The binder covers a surface of a GNAT family acetyltransferase where strands, a helical stretch and neighbouring loops meet, mixing hydrophobic side chains with charged and polar ones. The binder is a nanobody, numbered sequentially along its chain rather than by an antibody scheme. Nothing here is measured: every structure and outcome is a prediction.

Target sequence: MEIQHSNDEKRGSFKASSDGNPAGLMTYTWAGEDRFIIDHTEVEAAYNGKGVGKEMLMAAVDFARKNNKAIIPLCPFAKATFQKHEELQDVLVNKTQA

Starting nanobody: EVQLVESGGGLVQPGGSLRLSCAASRFSISDNSMYWVRQAPGKGLEWVSEIGPDDTGTKYPDSVKGRFTISRDNAKNTLYLQMNSLRPEDTAVYYCAAFSIPIERGGGRNFDFYRGQGTLVTVSS

Co-folded model of the target and the binder:
């Protein structure tokens, strides 16, 4: 599974492919310099149940960690995946407890 | 269940103003970071404004800074976006959104993000 990350000043995406076949897409938009909002996740039907969405999210988490960015997981898939995986939550916006 | 309900959208001429409202129920806007985001037809989501919890400051992207003002009324549990000097490129569905982390569960394990259904703003002659 290959994950391609591209972005510009406003938006970015993670594109998953397997042997040149499209497998998934995760898109995000910047919310200032230090955060981005994951707003859409889709996985091709042929790749359902194969962890493609999680691999794209893990790529987003790795990017956030390396660049000191925070993530706002607005899309339902990203939200649910963060809720299941506490080990990824270090990059979430507003992670501090009151 | 938590509800965020946006209102105040409509048709306005370039240079005009609108105030959007976001009424929250079963959710305290004063204790959480609140956001306005928008989506133009056929485009991805764009962040428009943020207001922090407690009396912390506000943030805006350069595209709206000086024209838009986020605020809240804690007594009414309502978030506002005052939009002035509107331009055709401000045409979009506007959503309010919130982040919540339940304190009693020991971190972000039971966090949630909420978004309303949106209100349409059209800026056209």
């Amino acid at each position: 599974m290959e994950i391609q990350h591209s972005n510009d000043e406003k938006r970015g995406s993670f594109k998953a492919s397997s042997d040149g076949n499209p497998a998934g897409l995760m898109t995000y938009t910047w919310a200032g310099e230090d955060r981005f909002i994951i707003d859409h996740t889709e996985v091709e039907a042929a790749y359902n149940g194969k962890g493609v969405g999680k691999e794209m999210l893990m790529a987003a988490v790795d990017f956030a960690r390396k660049n000191n960015k925070a993530i706002i997981p607005l899309c339902p898939f990203a939200k649910a995946t963060f809720q299941k995986h506490e080990e990824l939550q270090d990059v979430l916006v507003n992670k501090t407890q009151a | 269940e938590v509800q965020l309900v946006e209102s105040g959208g409509g048709l306005v001429q370039p240079g005009g103003s609108l105030r959007l409202s976001c009424a929250a129920s079963r959710f305290s806007i004063s204790d959480n970071s609140m956001y306005w985001v928008r989506q133009a037809p056929g485009k991805g989501l764009e962040w428009v404004s943020e207001i922090g919890p407690d009396d912390t400051g506000t943030k805006y992207p350069d595209s709206v800074k000086g024209r838009f003002t986020i605020s809240r009324d804690n007594a009414k549990n309502t978030l506002y976006l005052q939009m002035n000097s509107l331009r055709p490129e401000d045409t979009a569905v506007y959503y309010c959104a919130a982040f919540s982390i339940p304190i009693e569960r020991g971190g972000g394990r039971n966090f949630d993000f909420y978004r309303g259904q949106g209100t349409l703003v059209t800026v056209s002659s």

Each step makes one or two replacements in the incumbent, the best design so far.

What is the expected effect of arginine in place of Gly108 and methionine in place of Phe113, both in the binder's CDR3 loop?

They are expected to enhance binding, and both are kept. Gly108's backbone hydrogen bond to target Gln89 gives way to an arginine contact with target Glu86, a suitable pairing of charges. Phe113 lies against target Ile72 and Pro73; the flexible methionine meets Ile72, Leu74 and Lys79, and its backbone bonds to that lysine. Neither replacement can take sole credit.

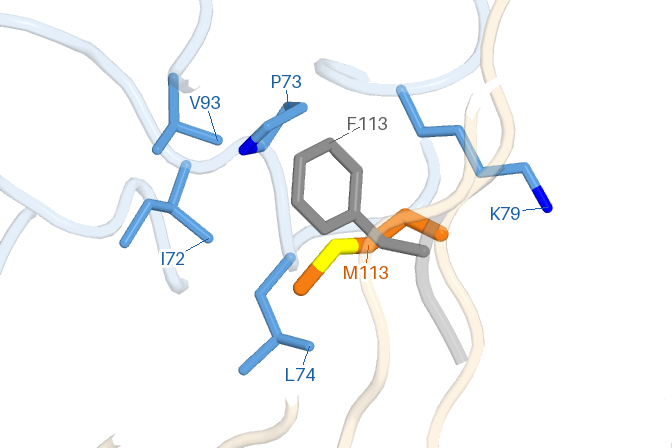
Methionine (orange) in place of Phe113 (gray), with target residues including Ile72, Leu74 and Lys79 in blue. Here and below, any dashes link polar atoms that lie close in one sampled model; the description keeps to bonds found in a majority of the models.

Do tyrosine in place of Phe111 and phenylalanine in place of Asp112 compromise binding?

Yes, predicted binding is badly compromised, and the incumbent stays. In CDR3, Phe111 nestles among target Pro73, Lys79, Phe82, Gln83, Gln89 and Leu92. Tyrosine keeps only Gln89, Leu92 and a backbone bond to Gln83. Phe112 touches target Lys79 but cannot form aspartate's salt bridge with it. Either loss could matter.

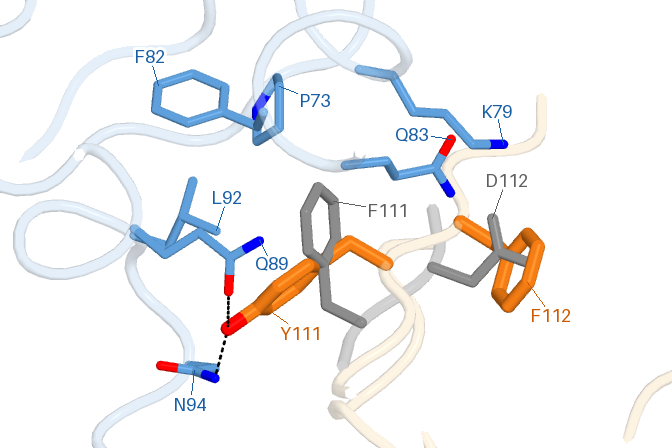
Tyrosine in place of Phe111 and phenylalanine in place of Asp112, near target Lys79, Phe82 and Leu92.

What do leucine in place of Phe99 and glutamine in place of Asn110 do to affinity?

They lower predicted affinity sharply and are dropped. In the incumbent's CDR3, Phe99 rests against target Pro73, Leu92 and Val93, while Asn110 hydrogen-bonds to target Gln89. The variant cannot be placed reliably on the target, so its contacts are unknown.

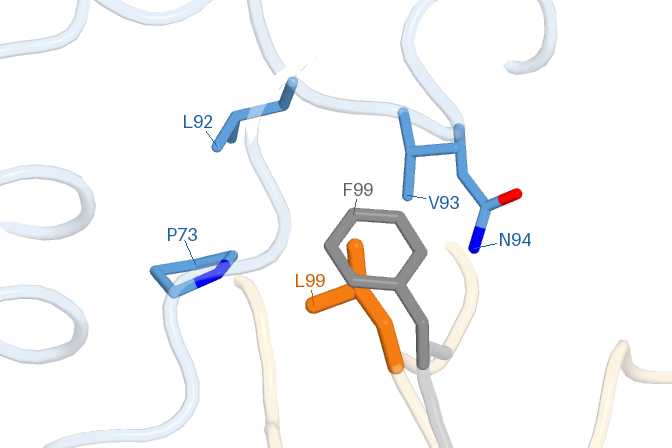
Leucine in place of Phe99, with target Pro73, Leu92 and Val93.

Do phenylalanine in place of Ala97 and tyrosine in place of Asp112 improve or worsen binding?

They improve predicted binding and join the incumbent. At the base of CDR3, Ala97 only grazes target Leu74, whereas phenylalanine spans target Ile37, Ile72 and Leu74. Tyr112 gives up the salt bridge to target Lys79 and finds no lasting partner. Covering the hydrophobic patch plausibly outweighs that loss, though the replacements are not separated.

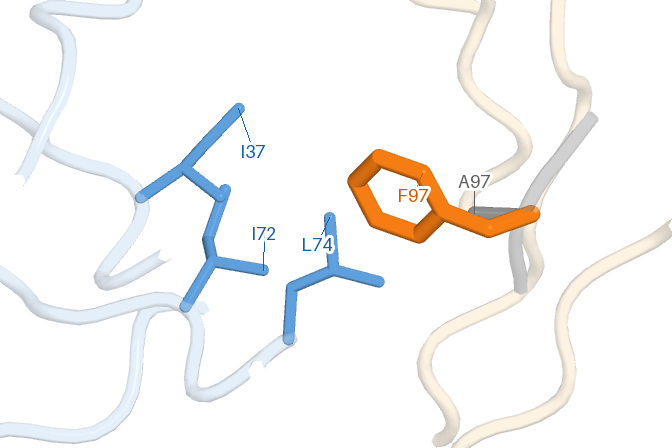
Phenylalanine in place of Ala97, with target Ile37, Ile72 and Leu74.

Say we put alanine in place of Phe97 and phenylalanine in place of Met113: gain, loss or no real change?

A large predicted loss, so the incumbent stands. These reversions remove the ring covering target Ile37, Ile72 and Leu74, and the methionine beside target Leu74 and Lys79. No dependable model of the complex emerges to show which matters more.

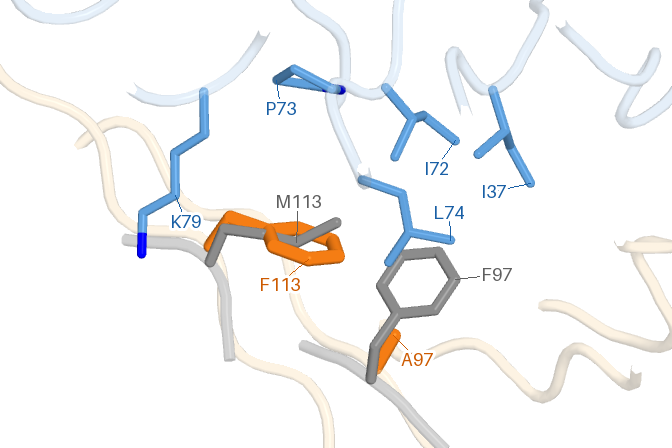
Alanine in place of Phe97 and phenylalanine in place of Met113, near target Ile37, Leu74 and Lys79.

Is the version with tyrosine in place of Phe111 a better binder than the incumbent?

No, it is predicted to be much poorer and is set aside. Tyrosine retains most of phenylalanine's neighbours and hydrogen-bonds to the backbone of target Lys79, but loses target Gln89. Since the only addition is a hydroxyl, this pocket seems to suit a shorter, wholly nonpolar side chain.

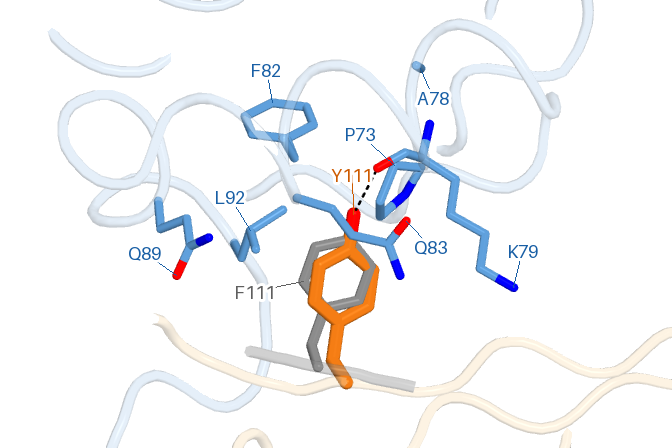
Tyrosine in place of Phe111, among target Lys79, Phe82 and Gln89.

What effect should we expect from valine in place of Lys59 and tyrosine in place of Ile101?

They are expected to diminish binding greatly, and neither is kept. In CDR2, valine removes a positive charge near target Arg35 and touches target Ala31. In CDR3, tyrosine extends isoleucine's contact with target Asn94 to Leu92 and Lys95. However, the binder shifts, and its framework Leu45 loses backbone bonds to target Arg11 and Thr29 and contact with Asp39, which may outweigh those gains.

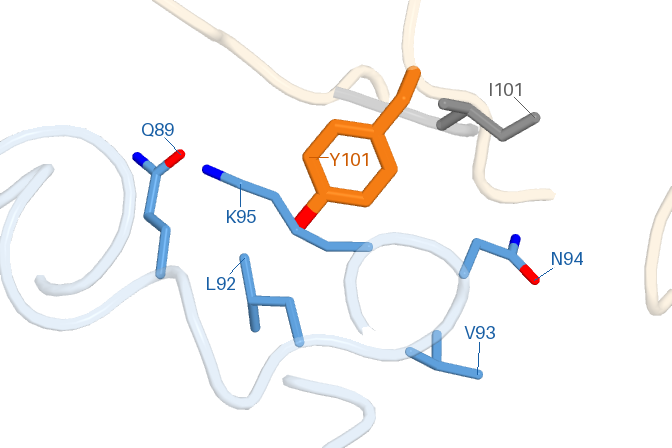
Tyrosine in place of Ile101, with target Leu92, Asn94 and Lys95.

Does phenylalanine in place of Tyr112 compromise binding?

It doesn't; it strengthens predicted binding and is carried forward. Neither ring touches the target consistently. Elsewhere, binder Tyr35 gains a hydrogen bond to target Arg35, and binder Pro102 and Arg109 meet target Leu92 and Glu86, respectively. The benefit may be indirect, through the shape of CDR3.

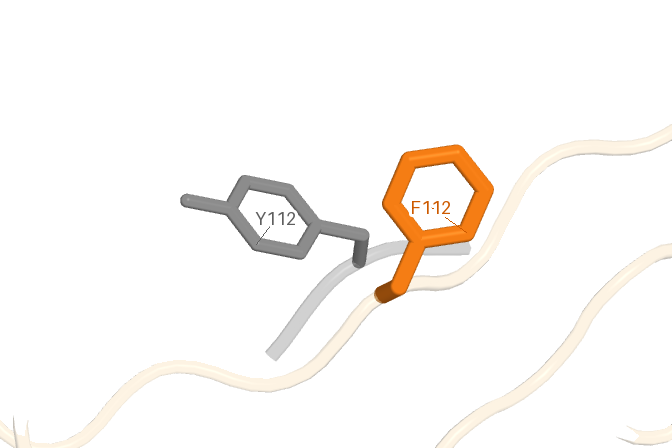
Phenylalanine in place of Tyr112, with no target residue near enough to draw.

What do tyrosine in place of Ser33 and tyrosine in place of Phe111 do to affinity?

They lower modelled affinity steeply, leaving the incumbent unchanged. In CDR1, Tyr33 reaches target Asn94, where serine has no stable partner. But the binder shifts, and Tyr111 retains only target Leu92 from phenylalanine's pocket. Losing that pocket is a plausible cause, though either replacement could contribute.

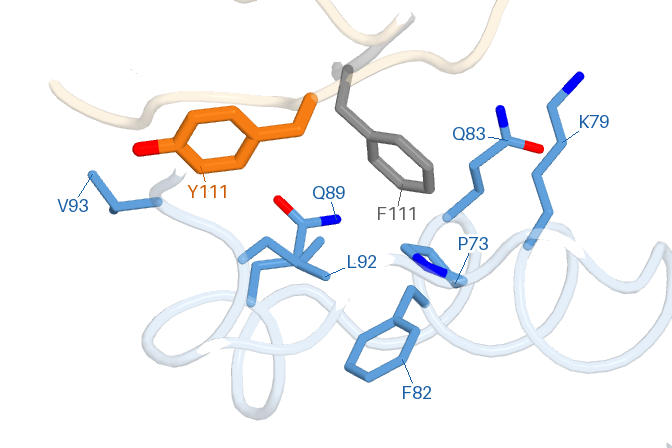
Tyrosine in place of Phe111, with target Pro73, Phe82 and Leu92.

Does tyrosine in place of Phe111, alone in this incumbent, improve or worsen binding?

It worsens predicted binding greatly and is discarded. The ring loses phenylalanine's packing against target Lys79 and Gln89 while bonding to the Lys79 backbone. That hydrogen bond apparently does not repay the cost of accommodating a hydroxyl.

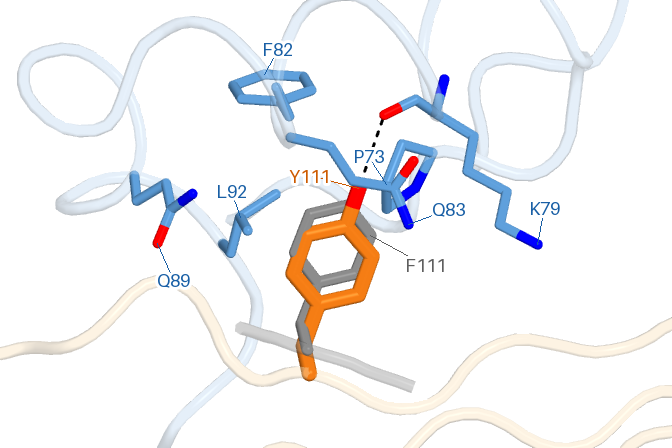
Tyrosine in place of Phe111, beside target Lys79, Gln83 and Gln89.

Say we introduce only tyrosine in place of Ser33: gain, loss or no real change?

A large predicted loss, so serine stays for this step. Tyrosine adds a contact with target Val93, and binder Lys59 gains a salt bridge to target Asp34, while binder Tyr35 loses its bond to target Arg35 and binder Arg109 its packing against target Glu86. These mixed changes do not readily explain so large a drop.

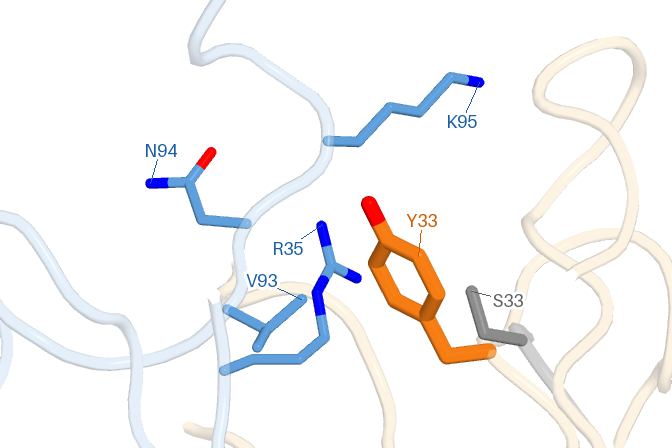
Tyrosine in place of Ser33, with target Arg35, Val93 and Lys95.

Is the version with serine in place of Asp55 and tyrosine in place of Phe111 better than the incumbent?

No, it is a poorer binder in the predictions and is not kept. Neither residue at CDR2 position 55 holds onto the target, while Tyr111 loses phenylalanine's contacts with target Phe82 and Gln89. The drop is milder than with tyrosine alone, for no reason evident in the contacts.

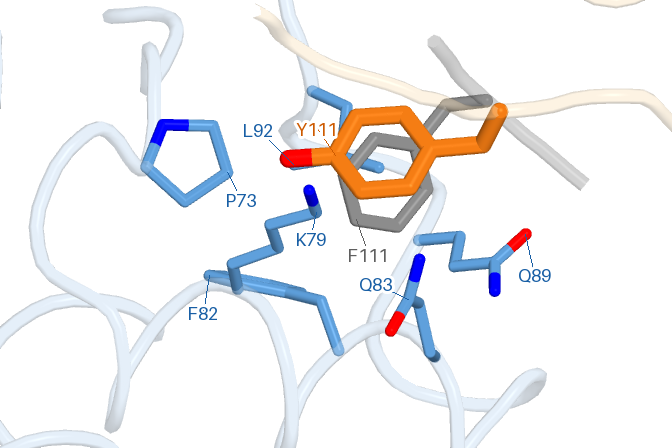
Tyrosine in place of Phe111, near target Phe82, Gln89 and Leu92.

What is the expected effect of phenylalanine in place of Met113?

It is expected to diminish binding greatly, so methionine remains. The ring still touches target Leu74 and Lys79 but loses target Pro73 and the backbone bond to Lys79. A flexible, unbranched side chain probably follows this surface better and lets the backbone approach.

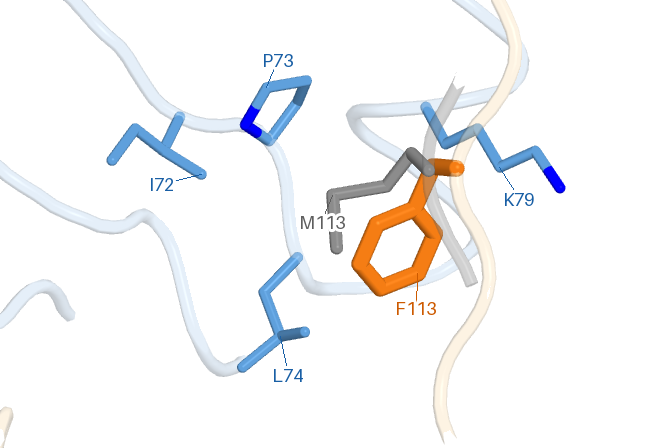
Phenylalanine in place of Met113, with target Pro73, Leu74 and Lys79.

Does leucine in place of Phe99, on its own, compromise binding?

Yes, predicted binding is compromised, and the incumbent holds. Phe99 here lies across target Ile72 and Pro73, while leucine reaches only Ile72. Both side chains are hydrophobic, so the broad aromatic face, a good partner for proline, may be what counts.

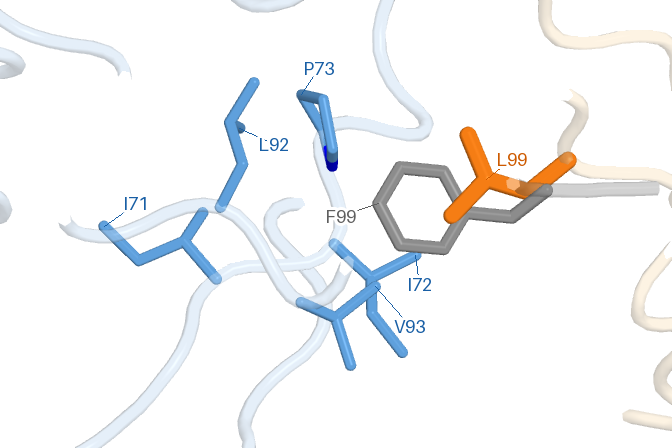
Leucine in place of Phe99, beside target Ile72 and Pro73.

What do isoleucine in place of Pro102 and glycine in place of Glu104 do to affinity?

They lower predicted affinity and are dropped. Pro102 sits against target Gln89 and Leu92, whereas isoleucine merely brushes target Thr96 and Ala98. Glu104 has no persistent contact, and glycine only skims target Ala98. Removing proline and adding glycine could both loosen CDR3.

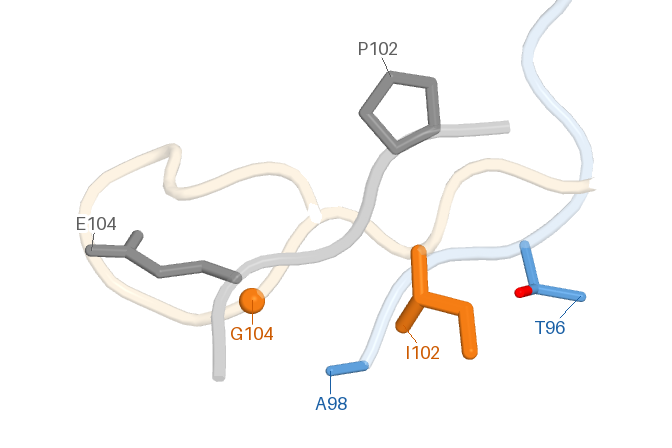
Isoleucine in place of Pro102 and glycine in place of Glu104, near target Thr96 and Ala98, with the old binder overlaid on the new pose.

Do tyrosine in place of Ser33 and alanine in place of Ile101 improve or worsen binding?

They improve predicted binding, and both are adopted. Unlike serine, Tyr33 lies against target Val93 and Lys95. Position 101 leaves target Val93 for Asn94 and Lys95. Since Tyr33 alone is harmful, the smaller alanine probably makes room for the ring. Binder Tyr35 loses its bond to target Arg35 here too, suggesting that this bond is dispensable.

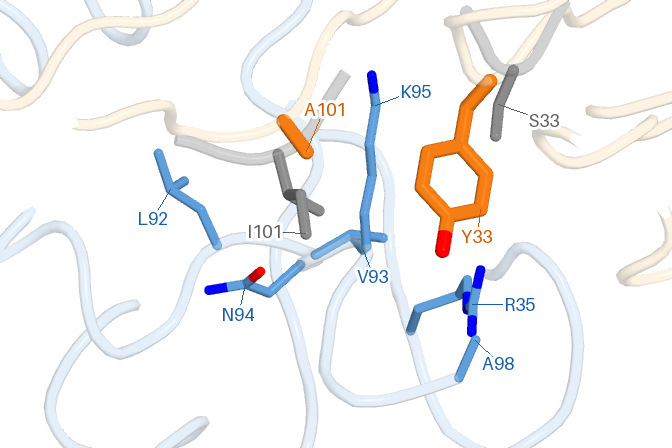
Tyrosine in place of Ser33 and alanine in place of Ile101, with target Val93, Asn94 and Lys95.

Say we put alanine in place of Phe97 and tyrosine in place of Phe111: gain, loss or no real change?

A large predicted loss, and neither is retained. Alanine abandons target Ile37 and Ile72 and scarcely reaches Leu74. Tyr111 keeps phenylalanine's contacts and adds a bond to the backbone of target Lys79. The uncovered hydrophobic patch and the added hydroxyl may both contribute.

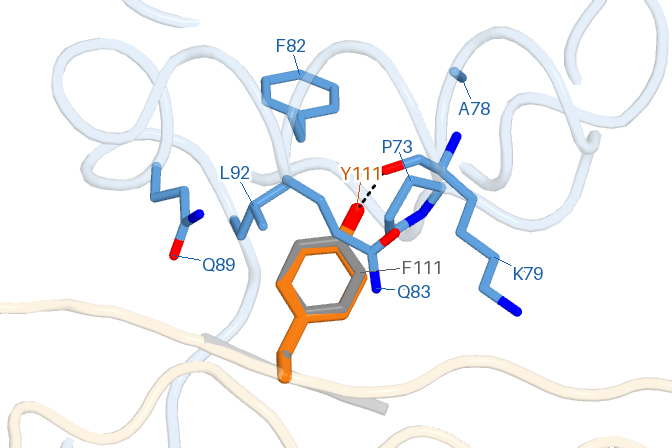
Tyrosine in place of Phe111, among target Pro73, Lys79 and Phe82.

Is the version with only tyrosine in place of Phe111 better than this incumbent?

No, it is predicted to be poorer, so phenylalanine stays. Tyrosine again trades packing against target Lys79 for a bond to its backbone. The loss is smaller than in the preceding step, which supports a separate contribution from binder Phe97.

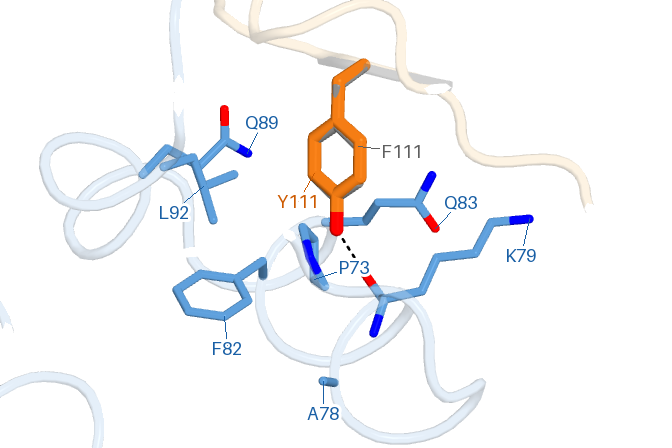
Tyrosine in place of Phe111, with target Ala78, Lys79 and Gln83.

What effect should we expect from valine in place of Ser100?

It is expected to diminish binding greatly and is rejected. In CDR3, Ser100 makes a backbone hydrogen bond to target Lys95; valine makes no lasting contact, and binder Leu45 also loses its backbone bond to target Thr29. Valine's branching near the backbone may disturb the loop's shape.

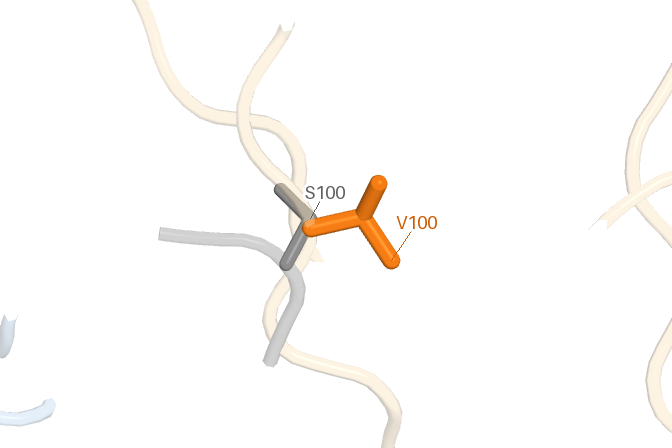
Valine in place of Ser100, with no target residue near enough to draw.

The best design overall carries Tyr33, Phe97, Ala101, Arg108, Phe112 and Met113. Its interface is modelled with confidence, and it is predicted to bind far better than the starting nanobody.

Final sequence: EVQLVESGGGLVQPGGSLRLSCAASRFSISDNYMYWVRQAPGKGLEWVSEIGPDDTGTKYPDSVKGRFTISRDNAKNTLYLQMNSLRPEDTAVYYCFAFSAPIERGGRRNFFMYRGQGTLVTVSS

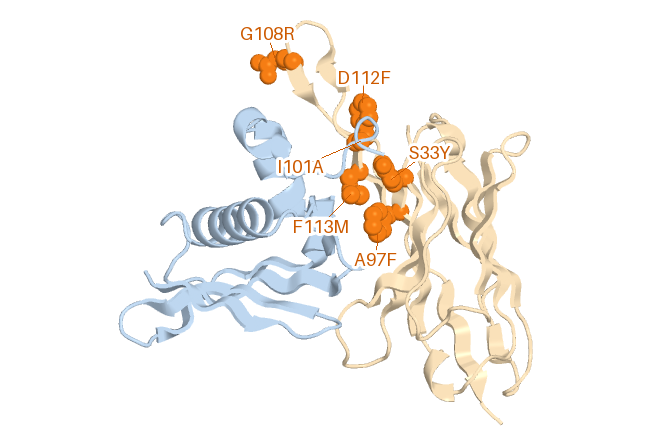
The final complex, with the target pale blue, the binder pale orange and side chains that differ from the start as orange spheres.

What, then, does this target want from a binder?

The predictions favor hydrophobic CDR3 side chains that fit closely: Phe97 over target Ile37, Ile72 and Leu74; Phe99 across target Ile72, Pro73, Leu92 and Val93; Phe111 in the pocket around target Phe82; and flexible Met113 along target Pro73, Leu74 and Lys79. At binder position 112, they prefer phenylalanine to tyrosine despite the lack of steady contact.

Around this core, the favored design pairs binder Arg108 with target Glu86 and binder Glu50 with target Arg35, though neither salt bridge is tested alone. It also has backbone bonds from binder Leu45 to target Arg11 and Thr29, and from binder Ser100 to target Lys95. Binder Tyr33 is favored only alongside the small Ala101.

Within the binder, the predictions argue against tyrosine at 111 even when it adds a hydrogen bond, phenylalanine at 113, alanine at 97, leucine at 99, valine at 100, and isoleucine at 102 combined with glycine at 104.